# Designing a minibinder against a Pseudomonas galactosyldiacylglycerol synthase

The target was galactosyldiacylglycerol synthase from Pseudomonas, possibly a single domain of it.

Target sequence: MNHSIMGVVPDEDFASFEEALPLSTQELMEIMGWEKLQDCVFDYLLTEEQVSEIEDATGQKMPPHLNLFLTSHE

Starting minibinder: PSKEETIEIIREIIQRIEEAEGVTDQMRLTVKGKINRVLGADSAEARLRDLNFLQLLTPVIFEYLREAAAAANQ

A model of the two together, with the target as the first chain:
């Protein structure tokens, strides 16, 4: 299972930013508060707190002023 | 599966989602995103990989719909 953050400019329908997340699904489960592992298959609009936790865990810096979505794929 | 078989699988998934009751906007957004990955894949290998994930997502959606329906009937 591979995870990515997609960034979308508000009021647009396409991602202008996408970056892979070097996190396990288990690590994301704690950040996202998922009750079941299968919850990882959906796309999620990330809160500011969730973005901060991801930045802390990965050392990445996410662009400001975008709507940031967590997405998963194989 | 061939490109033609892939498109038929996608059409069946779309039909099942459209016929189902209780599908959330998040579920629709997720399905649309995964379909776009399959259709935009750069190789047959990537197409198969993304199609497999879309097919993984579908039973998860219907399990949640079944659980929601059972809870409403209690």
């Amino acid at each position: 299972m591979n995870h990515s953050i997609m960034g979308v400019v508000p009021d647009e329908d396409f991602a202008s930013f996408e970056e892979a997340l070097p996190l396990s699904t288990q690590e994301l489960m704690e950040i996202m508060g998922w009750e079941k592992l299968q919850d990882c298959v959906f796309d999620y609009l990330l809160t500011e707190e969730q973005v901060s936790e991801i930045e802390d865990a990965t050392g990445q810096k996410m662009p400001p002023h975008l709507n940031l979505f967590l997405t998963s794929h194989e | 599966p061939s490109k033609e078989e892939t498109i038929e699988i996608i059409r069946e998934i779309i039909q099942r989602i459209e016929e189902a009751e209780g599908v959330t906007d998040q579920m629709r957004l997720t399905v649309k995103g995964k379909i776009n990955r399959v259709l935009g894949a750069d190789s047959a290998e990537a197409r198969l990989r993304d199609l497999n994930f879309l097919q993984l997502l579908t039973p998860v959606i219907f399990e949640y719909l079944r659980e929601a329906a059972a809870a409403a009937n209690q």

Nothing here was measured experimentally; all structures and binding effects were computational predictions.

## Polar contacts along helices 2 and 3

The first candidate combined Lys34Asn and Tyr64His, a probable large impairment of predicted binding. In the starting binder, Lys34 on helix 2 formed a salt bridge with target Asp43 and hydrogen bonds to target Thr71 and the Ser72 backbone. Tyr64 on helix 3 hydrogen-bonded to target Asp39 and lay against Phe42. The variant could not be placed reliably, so its contacts were unknown, and the starting design remained the current lead.

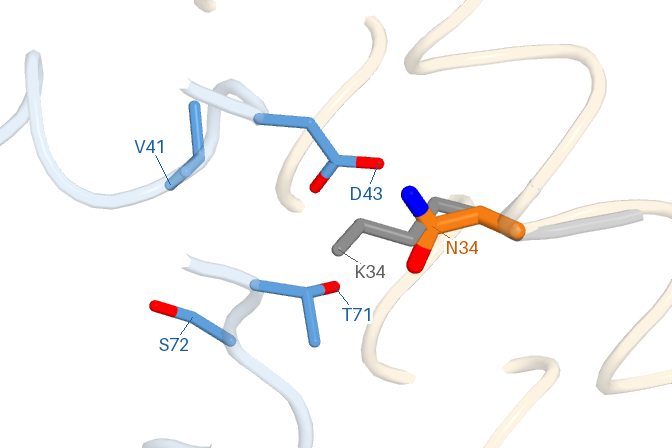
Lys34Asn, overlaid on the earlier pose, with the old side chain gray, the new one orange, and target Val41, Asp43, Thr71 and Ser72 blue. Here and below, any dashes link polar atoms that lie close in one sampled model; a bond that most other predictions lack is treated as absent in the text.

Predicted binding by the Arg49Lys and Leu57Lys variant trailed that of the current lead. On helix 3, Arg49 had hydrogen-bonded to the target's Glu74 backbone, and Leu57 had covered target Val41 and Phe42. Neither lysine found a lasting partner, and the binder shifted, bringing its Ile7, Ile10 and Arg11 against target Phe14. A charge probably suited the nonpolar patch poorly, though either mutation could have contributed.

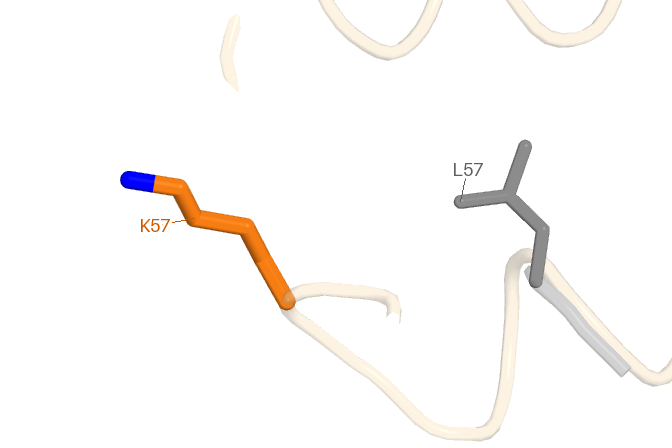
Leu57Lys, with the old binder overlaid on the new pose and no target residue near enough to draw.

In the Leu29Ile and Gly33Asn variant, the modelled interaction with the target was strengthened. Both sites lay on helix 2. Position 29 only grazed target Asp43 before and after, whereas Asn33 gave that carboxylate a hydrogen bond that glycine had not. Binder Arg37 also gained a salt bridge with target Glu18. These polar links plausibly helped, and both mutations were carried forward.

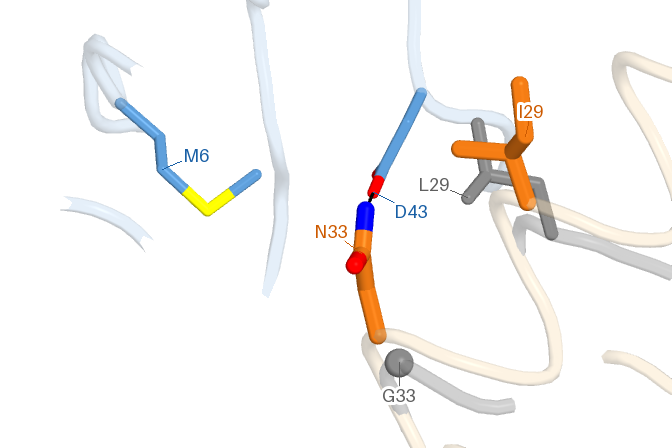
Gly33Asn and Leu29Ile beside target Met6 and Asp43.

## The surface around target Val41 and Phe42

Thr30Ile with Phe53Gln was a probable impairment of computed binding. Ile30 lost threonine's hydrogen bond to the target's Asp43 backbone and touched Phe69 instead of Phe42. Phe53, on helix 3, had nestled among target Met1, Val41, Ser72, His73 and Glu74; glutamine instead hydrogen-bonded to the Val41 and Ser72 backbones. The binder moved, and its Gln26 and Asn33 lost their bonds to Asp43. The new contacts apparently did not repay these losses.

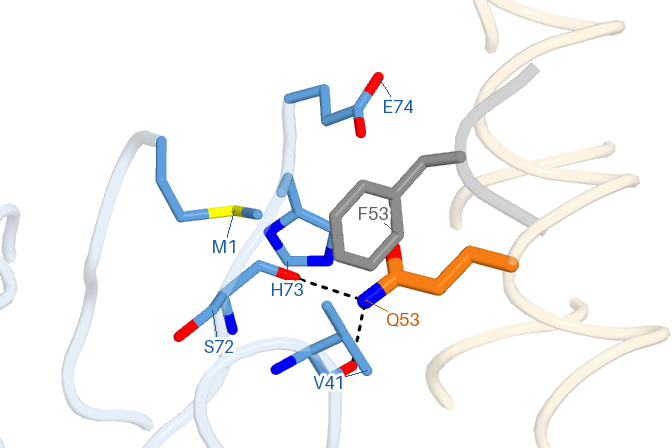
Phe53Gln among target Met1, Val41, Ser72, His73 and Glu74.

Binding by the Val60Met and Glu67Thr variant was predicted to fall behind that of the current lead. On helix 3, Met60 kept valine's contacts with target Gln38 and Val41 but missed Phe42. The short, neutral Thr67 gave up a salt bridge with target Lys36. Either loss could have mattered.

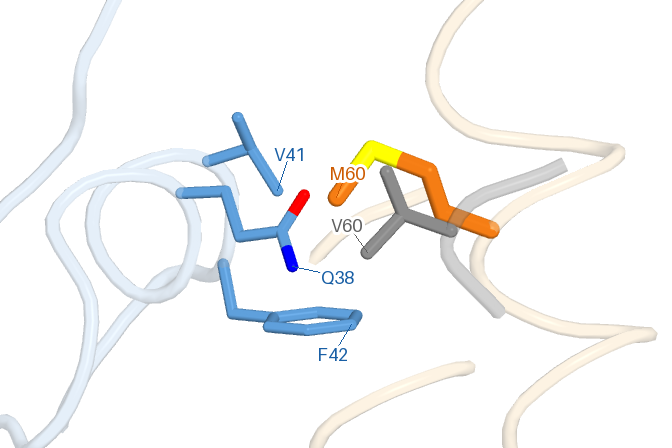
Val60Met beside target Gln38, Val41 and Phe42.

With Phe53Tyr alone, the modelled interaction was weakened. Tyrosine kept all of phenylalanine's packing partners and added a hydrogen bond to the target's Val41 backbone, so the contacts did not explain the result. Stripping water from the hydroxyl may have cost more than the bond returned.

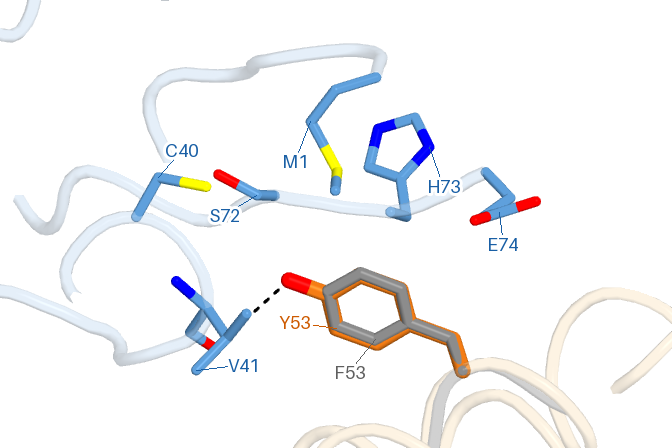
Phe53Tyr among target Met1, Cys40, Val41, Ser72, His73 and Glu74.

Phe53Asp was a probable setback for predicted binding. Of the ring's target partners, aspartate retained only His73. Binder Lys34 lost its links to target Asp43 and Thr71, although binder Ile29 and Asn36 found new contacts. A small, charged side chain seemed a poor substitute for a broad ring, with effects reaching the neighboring helix.

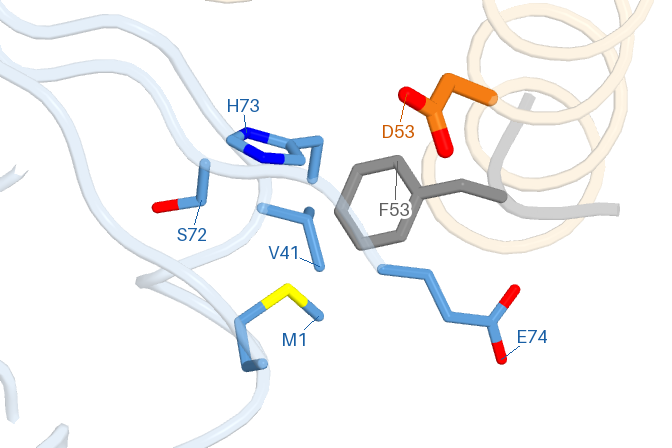
Phe53Asp with target Met1, Val41, Ser72, His73 and Glu74.

Computed binding by the Tyr64Leu variant trailed far behind that of the current lead. Leucine still touched target Phe42 but could not hydrogen-bond to Asp39. Nearby, binder Val60 lost target Gln38 and Val41, and binder Glu67 lost its salt bridge with target Lys36. A purely nonpolar side chain here appeared to loosen this end of helix 3.

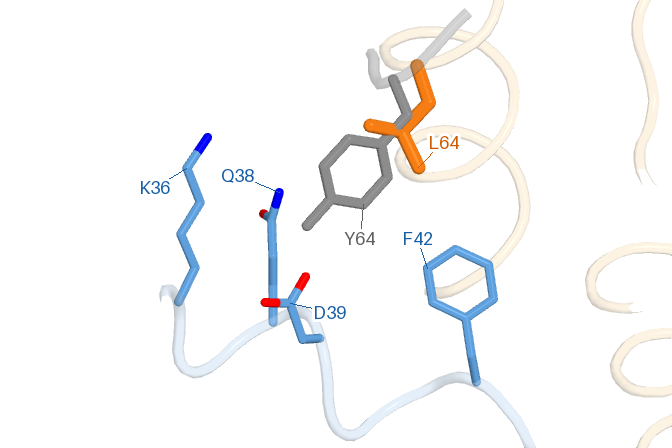
Tyr64Leu beside target Lys36, Gln38, Asp39 and Phe42.

## The strand residues Met6 and Phe69 of the target

In the Pro1Met and Asn33Phe variant, the predicted interaction was strengthened. The binder's first residue made no stable contact in either form. Phe33 traded the hydrogen bond to target Asp43 for packing against Met6, Asp43 and Phe69, while binder Lys32 came to rest on target Asp13. Covering the nonpolar strand residues was the likeliest benefit, although this candidate did not separate the mutations. Both entered the current lead.

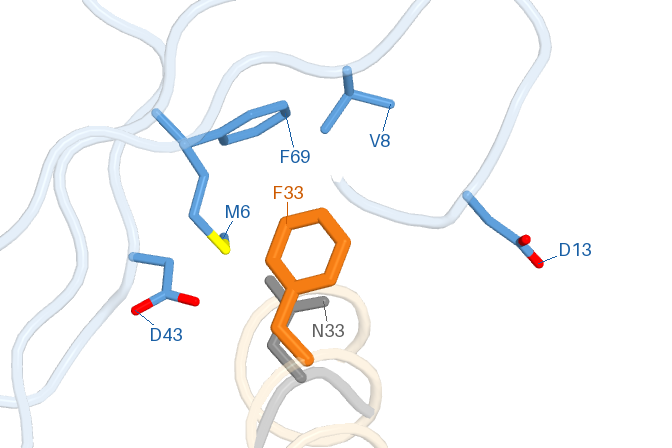
Asn33Phe among target Met6, Val8, Asp13, Asp43 and Phe69.

## The site at the target's chain ends

Phe53His with Tyr64His was a probable large impairment of modelled binding. His53 touched target His73 and Glu74 and bonded to the latter's backbone, but left Met1, Val41 and Ser72. Binder Arg49 lost its own bond to that backbone. His64 kept the contacts with target Asp39 and Phe42 but not Gln38. Reduced packing by the smaller rings was a plausible cause.

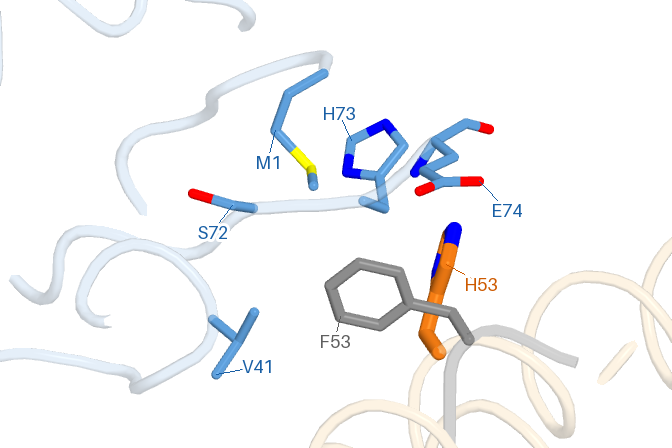
Phe53His among target Met1, Val41, Ser72, His73 and Glu74.

Predicted binding by the Lys34Ile and Phe53Tyr variant fell far short of the current lead's. No trustworthy arrangement of the complex emerged. Tyr53 had already been unfavorable alone, and isoleucine could offer none of lysine's polar bonds to target Asp43, Thr71 and Ser72, which probably added to the damage.

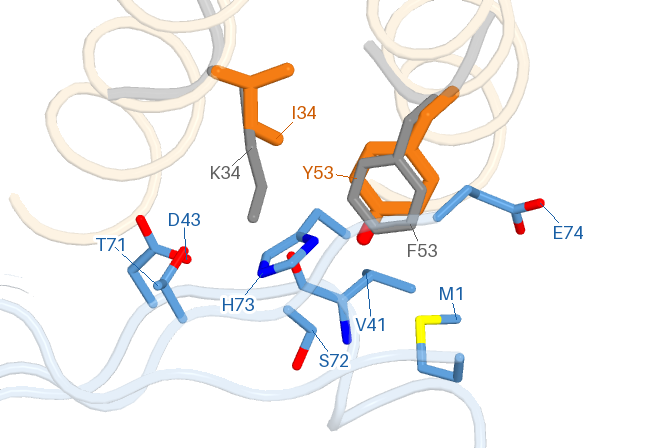
Phe53Tyr and Lys34Ile, overlaid on the earlier pose, near target Val41, Asp43, Thr71, Ser72 and His73.

In the Phe53Trp and Glu67Lys variant, the computed interaction was greatly weakened. Tryptophan kept the ring's partners and hydrogen-bonded to the target's Ser72 backbone. Lys67, however, put a positive charge beside target Lys36, where there had been a salt bridge. Binder Lys32 also lost its packing on target Asp13, and binder Arg49 its backbone bond. Repulsion was a likely contributor, though the bulkier ring could not be excluded.

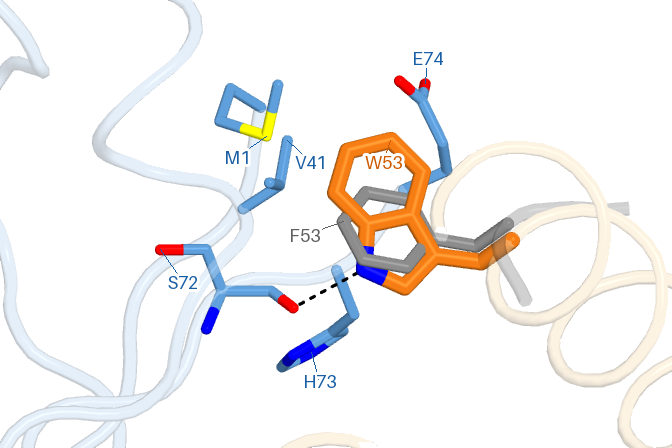
Phe53Trp with target Met1, Val41, Ser72, His73 and Glu74.

## Helix 3 and the target's helix at Gln38

Pro59Asp was a probable improvement in predicted binding and was carried forward. Neither residue held a contact with the target, but binder Leu56 now packed against target Val41, and binder Tyr64 gained a hydrogen bond to target Gln38. Because proline lacks the backbone hydrogen that a regular helix uses, replacing it may have let helix 3 present its neighbors better.

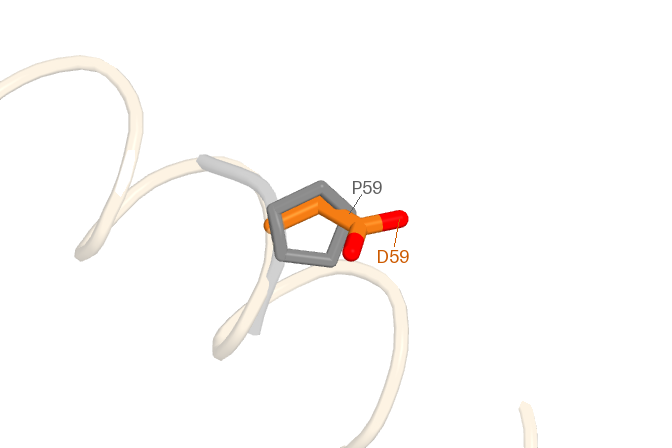
Pro59Asp, with no target residue near enough to draw.

Modelled binding by the Tyr64Glu variant resembled that of the current lead, which stayed in place. Glutamate still lay against target Phe42, but lost the hydrogen bonds to Gln38 and Asp39 and brought a like charge near the latter. The contacts did not explain why this was tolerated when leucine, in an earlier lead, had not been.

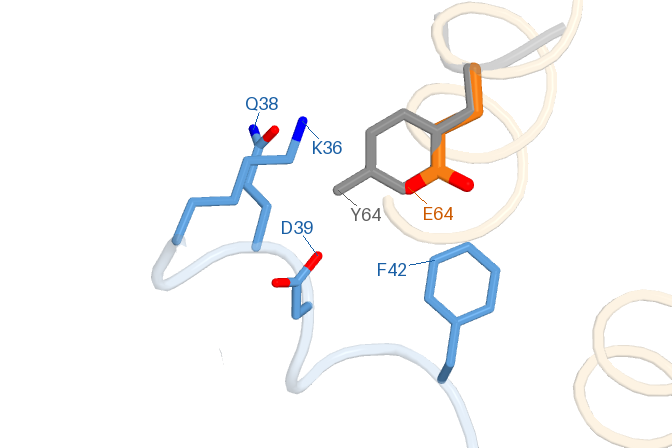
Tyr64Glu beside target Lys36, Gln38, Asp39 and Phe42.

## The target's last strand and its Asp43 loop

In the Arg49Tyr and Phe53Ser variant, the predicted interaction was greatly weakened. Tyr49 kept arginine's packing on target Glu74 and added hydrogen bonds to that residue's backbone and to target Asn2. Ser53 also bonded to the Glu74 backbone but packed only against target His73, and binder Lys34 lost its bond to target Thr71. Extra hydrogen bonds again seemed unable to replace the ring's packing.

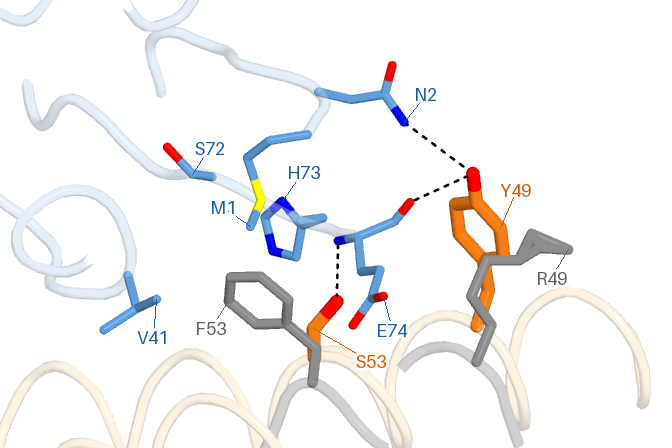
Phe53Ser and Arg49Tyr among target Met1, Asn2, Val41, Ser72, His73 and Glu74.

Lys34His with Leu56Phe was a probable wash for computed binding and was not kept. His34 lost the salt bridge but hydrogen-bonded to the same target partners: Asp43, Thr71 and the Ser72 backbone. Phe56 touched target Val41 as leucine had. Hydrogen bonding may therefore have mattered more than charge at position 34, unless Phe56 masked a loss.

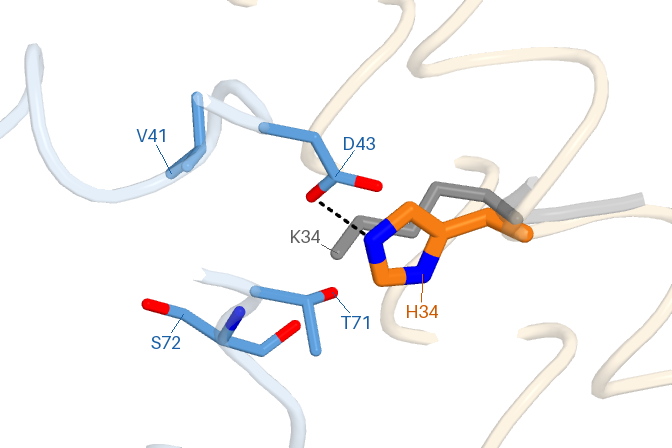
Lys34His beside target Val41, Asp43, Thr71 and Ser72.

Predicted binding by the Thr30Ser and Asn36Tyr variant was close to that of the current lead, and neither mutation was retained. Serine preserved the bond to the target's Asp43 backbone and the contact with Phe42, suggesting that a small hydroxyl side chain sufficed. Asn36 had only brushed target Asp13, whereas Tyr36 rested on target Phe14. Any gain may have been offset as binder Lys32 lost its packing on Asp13 and binder Arg37 its bond to target His73.

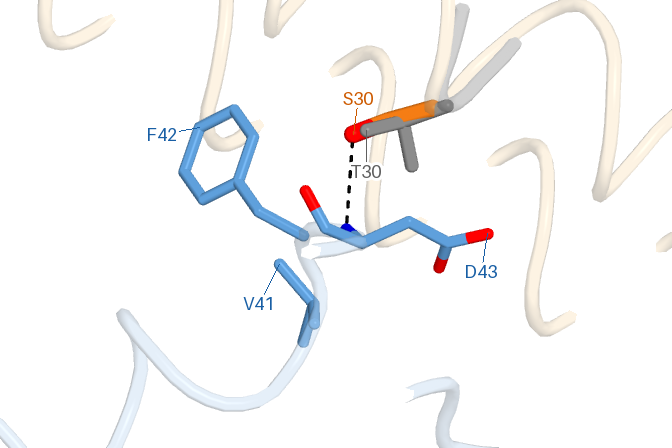
Thr30Ser beside target Val41, Phe42 and Asp43.

In the Phe33Tyr variant, the modelled interaction was weakened. The ring still touched target Met6 but no longer packed against Asp43 or Phe69. The added hydroxyl presumably kept it from settling into this partly nonpolar site.

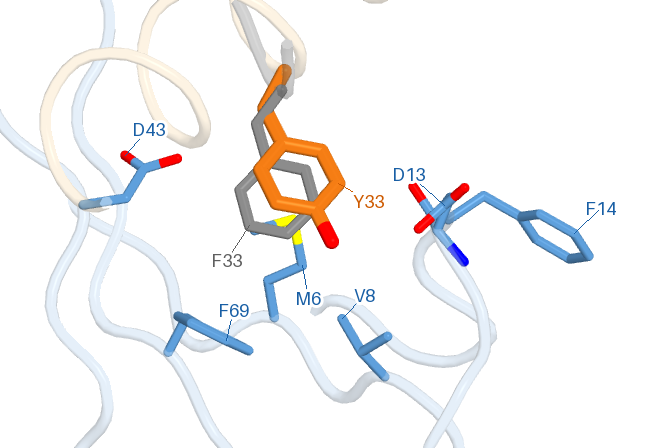
Phe33Tyr among target Met6, Val8, Asp13, Phe14, Asp43 and Phe69.

## The interface as a whole

The best design was the lead established by Pro59Asp. It differed from the start by Pro1Met, Leu29Ile, Gly33Phe and Pro59Asp, and had far better predicted binding and a confidently modelled interface.

Final sequence: MSKEETIEIIREIIQRIEEAEGVTDQMRITVKFKINRVLGADSAEARLRDLNFLQLLTDVIFEYLREAAAAANQ

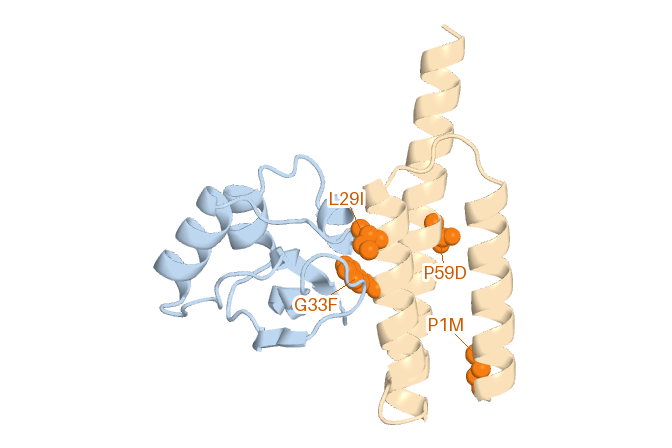
The final complex, with the target pale blue, the binder pale orange and side chains that differ from the start as orange spheres.

On helix 2, the predictions favored a polar network around target Asp43: binder Gln26 and a small hydroxyl side chain at 30 for its backbone, and a hydrogen-bond donor at 34 that also reached target Thr71 and Ser72. Beside these, they favored phenylalanine at 33 over target Met6 and Phe69. Binder Lys32 and Arg37 supplied salt bridges to target Asp13 and Glu18.

On helix 3, they favored phenylalanine at 53, nonpolar side chains at 56, 57, 60 and 61 over the target's Val41 and Phe42 patch, and aspartate rather than proline at 59. Position 64 accepted tyrosine or glutamate, while leucine fared poorly.

The predictions disfavored adding a hydroxyl to binder Phe33 or Phe53 and trading the latter for a small polar residue. On the weaker evidence of paired mutations, they also argued against asparagine or isoleucine at 34, a charge at 57, and a positive residue facing target Lys36.